Scientist: How does a small protein grip a surface that mixes hydroxyls, backbone carbonyls, charges and aromatic rings, when every polar group it covers must give up water? This site is on the divalent-cation tolerance protein CutA, from unclassified Rhodospirillaceae.

The target is: MKQLNTKVIYFTTKTNTEVQKIARILVEERLVACVNIIGPSTSIYRWDDEIIKTNEFIAIAKTSSKNSKKSVKRLIELHSYECPAVLIVDIETGNEEFISWINKVVK

The starting minibinder, 86 residues long, is: PGRLKDEAAREFTARLKELLARDEDLPLPGLTDEQIESLAHDLYMYQAYGYDAAEIAEYYGFRDRAEVERLAEKYRGLFEAIRRRR

Predicted complex (target, then binder):
Amino acid sequence: MKQLNTKVIYFTTKTNTEVQKIARILVEERLVACVNIIGPSTSIYRWDDEIIKTNEFIAIAKTSSKNSKKSVKRLIELHSYECPAVLIVDIETGNEEFISWINKVVK
Amino acid sequence: PGRLKDEAAREFTARLKELLARDEDLPLPGLTDEQIESLAHDLYMYQAYGYDAAEIAEYYGFRDRAEVERLAEKYRGLFEAIRRRR
């Protein structure tokens, strides 16, 4: 089994309080190794044929490939939206010691 | 962006946003309309799902969690009314 492949889980939330709570839970449950939180960010999107501009909060979580789908499932359970923006992105390579740390601290 | 799972959250947020915009006792001057909407949502989530009042206070610039708790209590009747109707 190769645990060399790690994933970024990118997601957004409506409020800072939500992203803080979700991030803490995911780390506490060892589903992800760490979460970077960025915000407020500006989102521009089409909704009911209008262009809407609003603030959101971005989370960048890092985890093992093994845990990525389980983490997304948990994240969706915790999220306030019916269909939250959640994406899994492959990490091609990086600092090997950091990647090793990700795999060590998650379940 | 997305549609909220909890429809009572949607209604409460919309109604509280209007009330907070005119609340002369709100201890935070200068919040934008978007910040007021965000705060209204967080107050619903505090009441319904146990979001952390201290984290809310820190983000919006309240003095402490007690100011958030007092604000939530001021509008607890609205929270209860909306949840009872749904």

Colleague: Every structure here is predicted, and every verdict on binding is drawn from those predictions, with nothing measured. Each variant makes one swap in the reference, meaning the best binder so far.

Scientist: What does p.Glu34Arg do? In binder helix 2, Glu34 lies against target Thr54 and Asn55, hydrogen-bonding to the threonine and the asparagine's backbone.

Colleague: It is predicted to be deleterious. No reliable complex emerges, perhaps because arginine's side chain cannot accept hydrogen bonds as glutamate does.

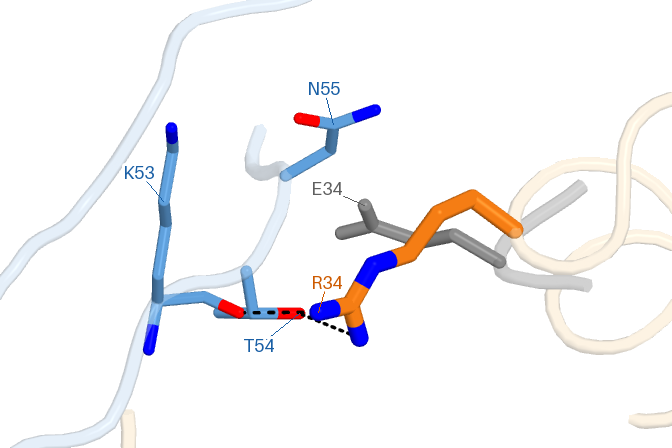
The p.Glu34Arg swap, old side chain gray and new orange, with target Lys53, Thr54 and Asn55 in blue. Dashes in these pictures mark polar contacts in a single prediction; a bond that most other predictions lack is treated as absent in the text.

Scientist: And p.Glu34Lys, replacing the same glutamate?

Colleague: That variant is less likely to bind, by the model. Lysine only grazes target Asn55, again suggesting that an acceptor suits this spot better than a cation.

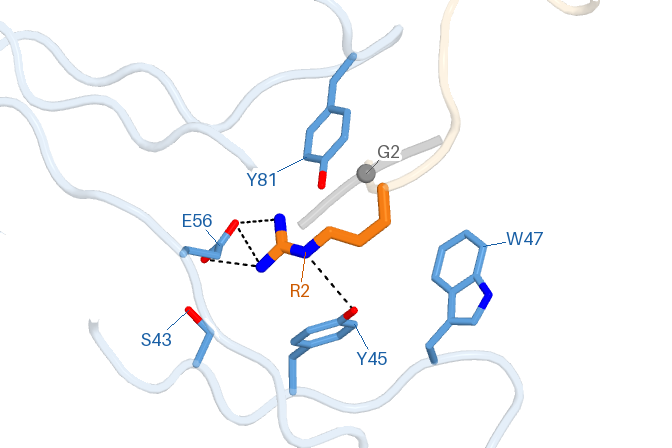
The p.Glu34Lys swap beside target Thr54 and Asn55.

Scientist: In the binder's opening loop, Gly2 just brushes target Trp47 and Tyr81. What about p.Gly2Arg?

Colleague: The prediction is deleterious. The binder's placement becomes uncertain, which glycine's sparse contacts do not explain.

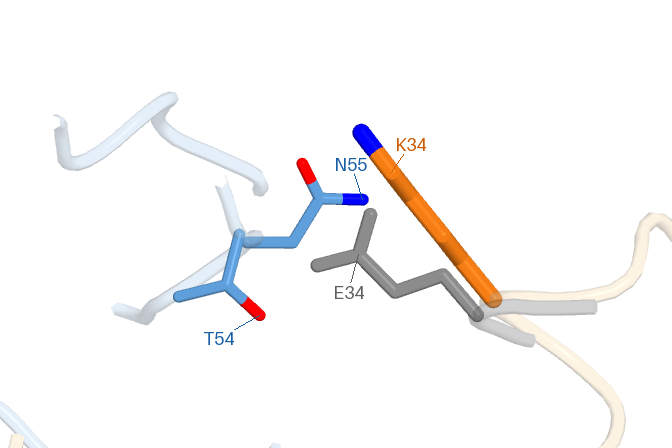
Scientist: Tyr49, in binder helix 2, makes only faint contact with target Lys21. How does p.Tyr49Ile fare?

Colleague: Binding is less likely, by the model, and no dependable arrangement appears. Isoleucine's branching near the backbone might disturb the helix.

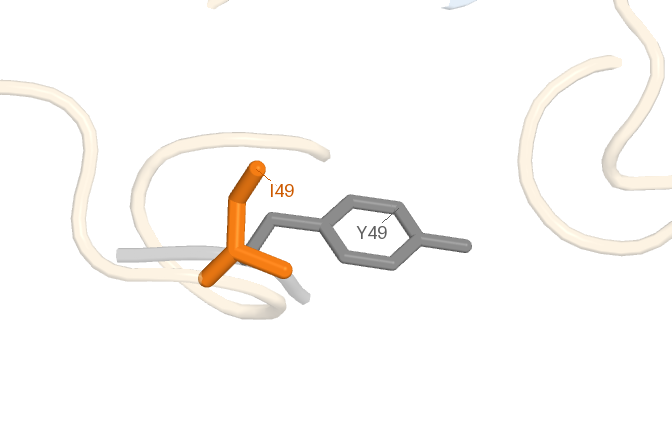
The p.Tyr49Ile swap, with no target residue near enough to draw.

Scientist: Binder Tyr51 rests against target Thr17, Glu18 and Lys21 from a loop. What happens with p.Tyr51Arg?

Colleague: It is predicted to be strongly deleterious, with no convincing docking. Losing the ring probably removes a broad packing surface, and arginine may repel target Lys21.

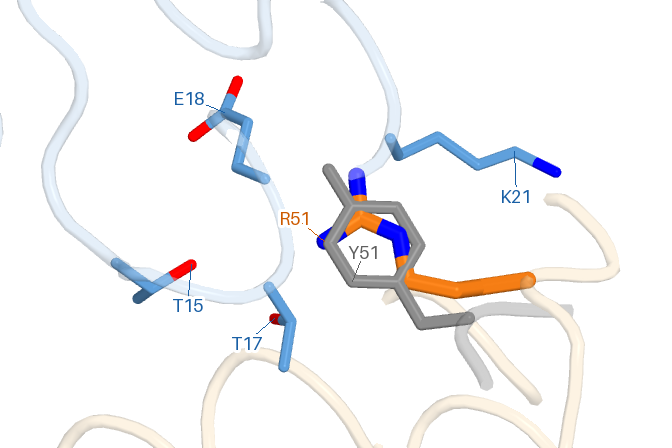
The p.Tyr51Arg swap among target Thr15, Thr17, Glu18 and Lys21.

Scientist: What of p.Leu4Ile? That loop leucine sits against target Ser80 and Tyr81.

Colleague: This swap is predicted to be beneficial, and the variant becomes the reference. Isoleucine keeps both contacts, while binder Glu34 loses its hydrogen bond to target Thr54. The contacts do not explain the gain; branching might steady the loop.

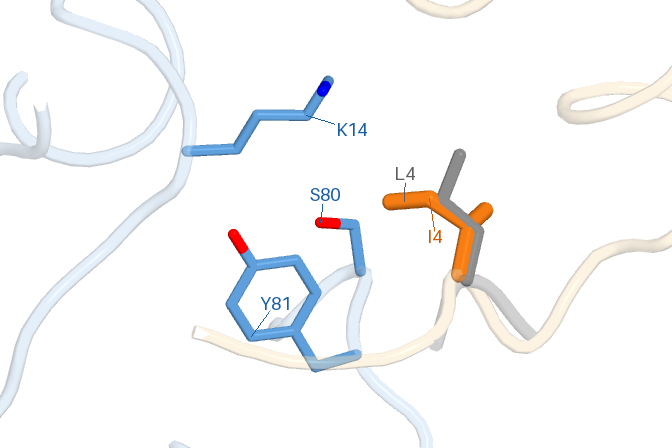
The p.Leu4Ile swap with target Lys14, Ser80 and Tyr81.

Scientist: On that background, what does p.Gly2Pro do, where glycine skims target Trp47 and Tyr81?

Colleague: The model makes binding less likely. Yet the new proline meets target Tyr81, binder Pro1 reaches target Trp47, and binder Glu34 regains its bond to target Thr54. An unfavorable backbone constraint may outweigh those additions.

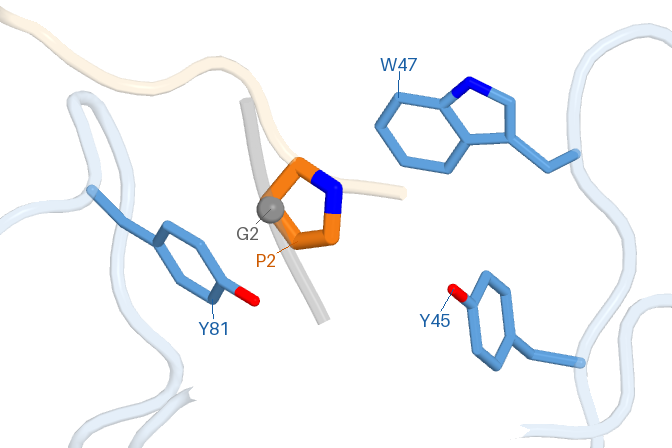
The p.Gly2Pro swap near target Tyr45, Trp47 and Tyr81.

Scientist: And p.Gly2Asp, beside the same rings?

Colleague: Strongly deleterious, in the prediction. The complex is poorly defined, possibly because a carboxylate sheds water there without adequate compensation.

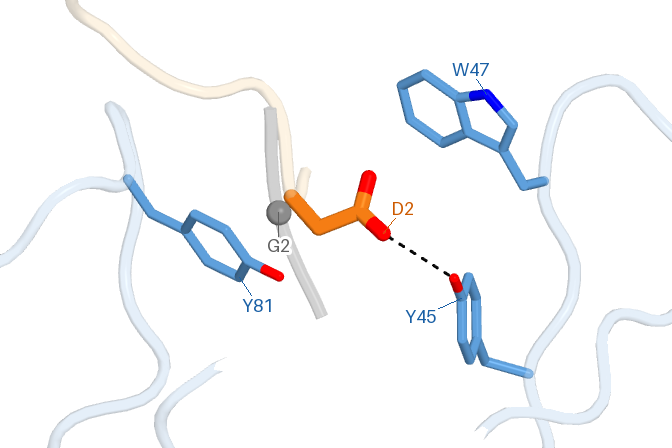
The p.Gly2Asp swap near target Tyr45, Trp47 and Tyr81.

Scientist: Binder Pro1 leans on target Tyr45. What comes of p.Pro1Met?

Colleague: It is predicted to be deleterious. Methionine keeps that contact, its backbone hydrogen-bonds to target Glu56 and Tyr81, and binder Glu34 bonds to target Thr54 again. These gains leave the result unexplained.

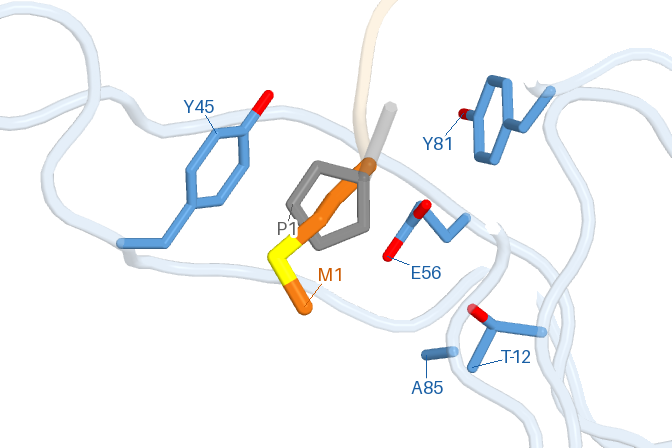
The p.Pro1Met swap with target residues including Tyr45, Glu56 and Tyr81.

Scientist: How about p.Gly2Val, at the glycine lightly touching target Trp47 and Tyr81?

Colleague: This variant is much less likely to bind, by the model. Valine contacts target Tyr45 and Tyr81, and binder Pro1 gains target Trp47. However, binder Arg3 loses its salt bridge to target Glu82, and binder Lys5 its bond to the backbone of target Glu77. Accommodating valine may displace the loop.

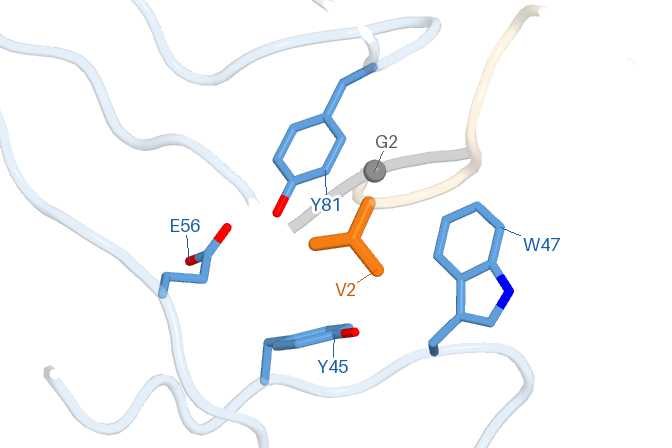
The p.Gly2Val swap among target Tyr45, Trp47, Glu56 and Tyr81.

Scientist: In binder helix 3, Glu55 touches target Gln20 and forms a salt bridge with target Arg24. What does p.Glu55Asp change?

Colleague: It is predicted to be beneficial and is carried forward. Aspartate retains both interactions and adds packing against target Thr17. Elsewhere, binder Pro1 meets target Glu56, while binder Glu34 stops packing against target Thr54. The shorter acid may hold its salt bridge with less flexibility to surrender.

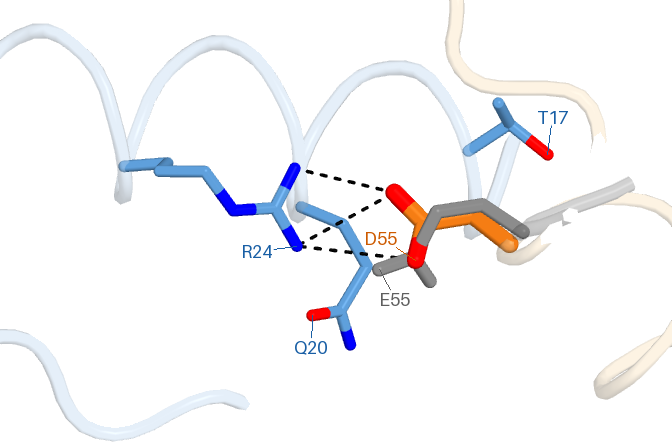
The p.Glu55Asp swap with target Thr17, Gln20 and Arg24.

Scientist: Asp42, in binder helix 2, hydrogen-bonds to target Thr15 and Thr17 and nestles against the former. What about p.Asp42Asn?

Colleague: The swap is predicted to be strongly deleterious, and no trustworthy binding mode remains. Since the shape hardly changes, the threonines probably favor a charged acceptor.

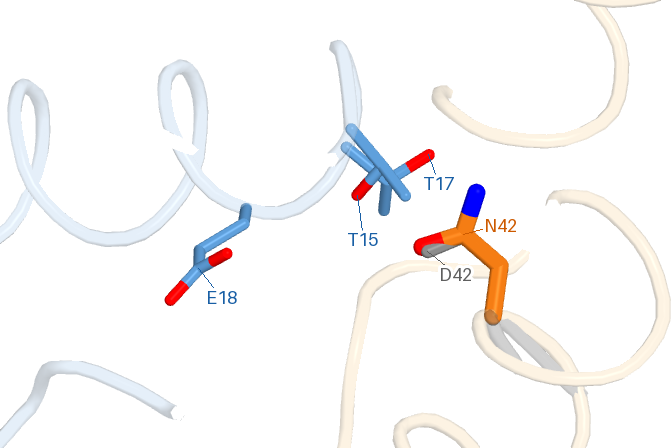
The p.Asp42Asn variant laid onto the earlier design's pose, with target Thr15, Thr17 and Glu18.

Scientist: And p.Asp42Ala, facing those same threonines?

Colleague: Binding is far less likely, by the model, which cannot place the binder reliably. Alanine's side chain makes no hydrogen bonds, so both replacements point toward the carboxylate.

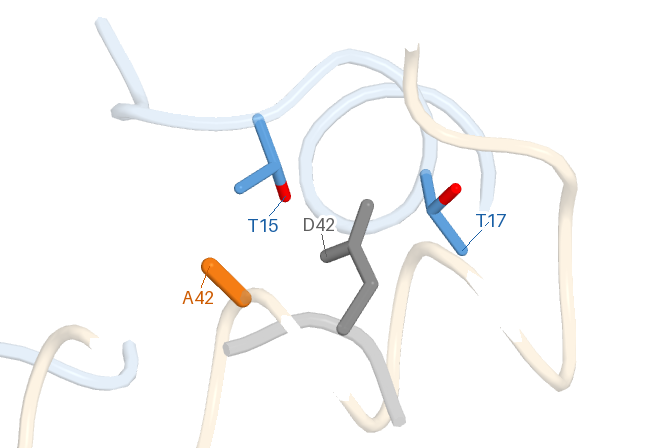
The p.Asp42Ala swap opposite target Thr15 and Thr17.

Scientist: Binder Pro1 now contacts target Tyr45 and Glu56. How does p.Pro1Met behave in this reference?

Colleague: Here it is predicted to be neutral, so proline stays. Methionine merely skims target Trp47, Tyr81 and Cys83. Binder Ile4 gains target Lys14 and binder Glu34 bonds to target Thr54, but binder Glu37 loses a salt bridge to that lysine. These changes may cancel.

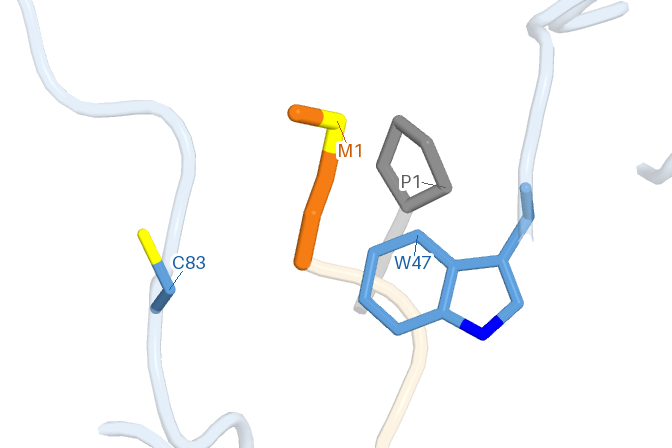
The p.Pro1Met swap, with the old binder laid onto the new pose, near target Trp47 and Cys83.

Scientist: His41, in binder helix 2, currently rests on target Lys14. What follows from p.His41Phe?

Colleague: The variant is more likely to bind, by the model, and becomes the reference. Phenylalanine spans target Lys14, Thr15 and Ser80. Binder Ile4 trades target Ser80 for Lys14, binder Pro1 leaves target Glu56, and binder Tyr49 loses a backbone bond to target Lys21. The larger, nonpolar ring plausibly covers this patch's carbon atoms better and sheds water more easily.

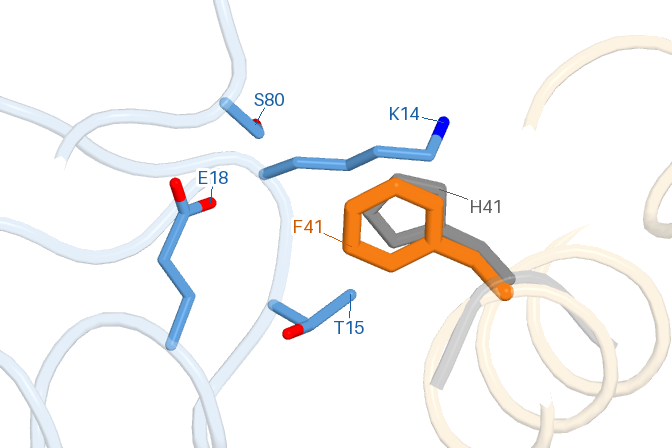
The p.His41Phe swap among target Lys14, Thr15, Glu18 and Ser80.

Scientist: What about p.Lys5Leu? Binder Lys5 hydrogen-bonds to the backbones of target Ile76, Glu77 and His79. It also pairs backbone to backbone with target Ser80 and lies along Ser80, Tyr81 and Glu82.

Colleague: That is predicted to be strongly deleterious, leaving no credible complex. Lysine's ammonium group probably caps the carbonyls at the end of a target helix, which leucine cannot do.

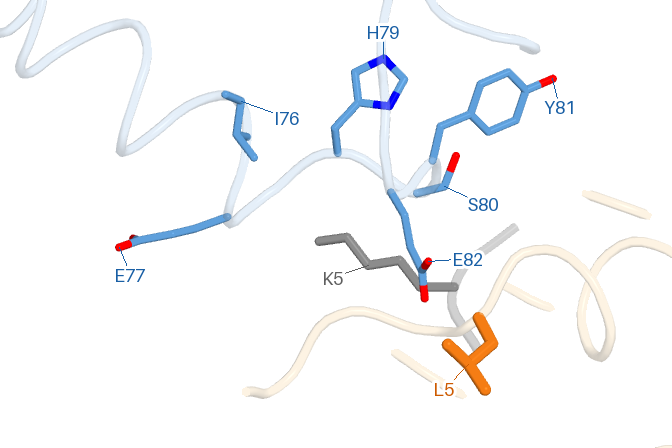
The p.Lys5Leu swap with target Ile76, Glu77, His79, Ser80, Tyr81 and Glu82.

Scientist: And p.Tyr51Leu, where the ring covers target Thr17, Glu18 and Lys21?

Colleague: It is much less likely to bind, by the model. Leucine keeps target Thr17 and Lys21 but misses Glu18. The backbone bond to target Lys21 passes from binder Gly50 to Tyr49, and binder Asp55 loses target Gln20. Together with the arginine result, this suggests the ring's shape matters.

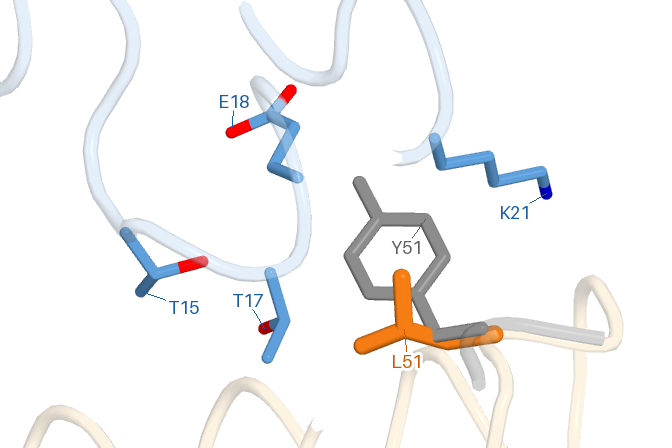
The p.Tyr51Leu swap among target Thr15, Thr17, Glu18 and Lys21.

Scientist: Binder Gly2 now brushes only target Tyr81. What does p.Gly2Trp do?

Colleague: It is predicted to be neutral, and glycine stays. Tryptophan lies against target Trp47 and Tyr81, while binder Pro1 loses target Tyr45. Aromatic packing may offset the cost of replacing glycine. The reference has changed, but bulk alone seems not to explain the earlier results here.

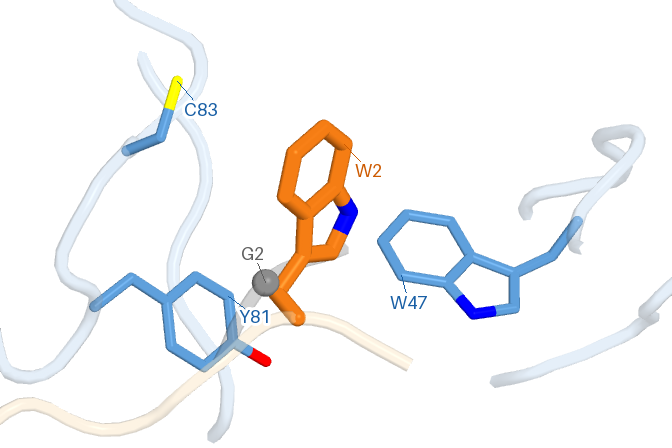
The p.Gly2Trp swap near target Trp47, Tyr81 and Cys83.

Scientist: The backbone of binder Gly50, in a loop, hydrogen-bonds to target Lys21. How does p.Gly50Asp fare?

Colleague: The prediction is neutral, so it is not kept. Aspartate preserves that bond and adds a salt bridge to the same lysine, perhaps just repaying the cost of removing water from both charges.

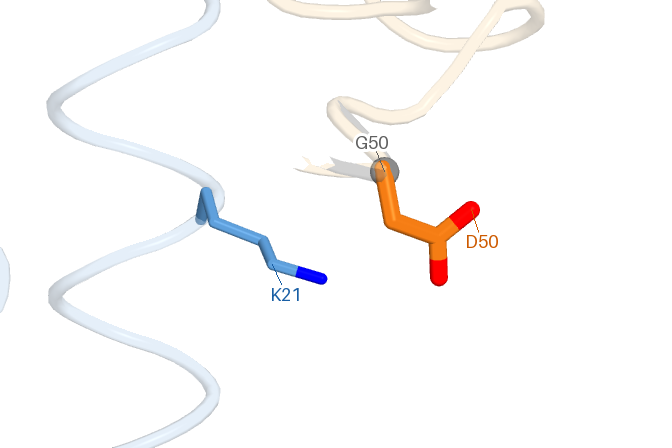
The p.Gly50Asp swap beside target Lys21.

Scientist: Which design is best overall?

Colleague: The one carrying p.Leu4Ile + p.His41Phe + p.Glu55Asp. It is far more likely to bind than the start, by the model, and its interface is confidently predicted.

Its sequence is: PGRIKDEAAREFTARLKELLARDEDLPLPGLTDEQIESLAFDLYMYQAYGYDAADIAEYYGFRDRAEVERLAEKYRGLFEAIRRRR

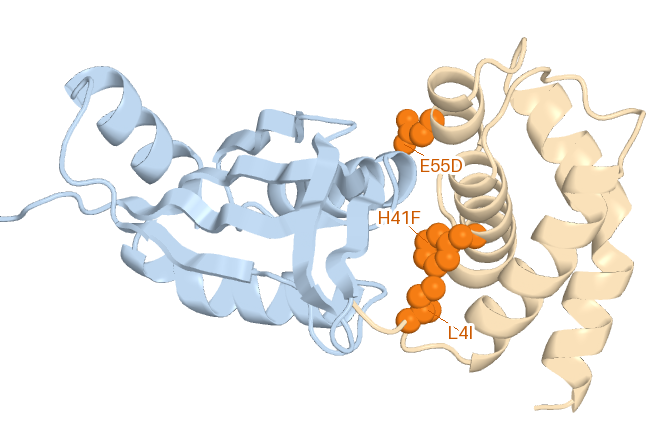
The final complex, target pale blue and binder pale orange, with the side chains from p.Leu4Ile + p.His41Phe + p.Glu55Asp as orange spheres.

Scientist: So what does this target want from a binder?

Colleague: The predictions favor three binder anchors: lysine at 5 for the target backbone at Ile76, Glu77 and His79; aspartate at 42 for target Thr15 and Thr17; and tyrosine at 51 across target Thr17, Glu18 and Lys21. Around them, they favor isoleucine at 4 against target Tyr81, phenylalanine at 41 over target Lys14, a short acid at 55 for target Arg24, and glutamate at 34 by target Asn55.

They disfavor neutralizing the charged anchors, removing the ring at 51, or placing cations at 34 or isoleucine at 49. No tested replacement improves on binder Pro1 or Gly2, where extra contacts do not bring better predicted binding.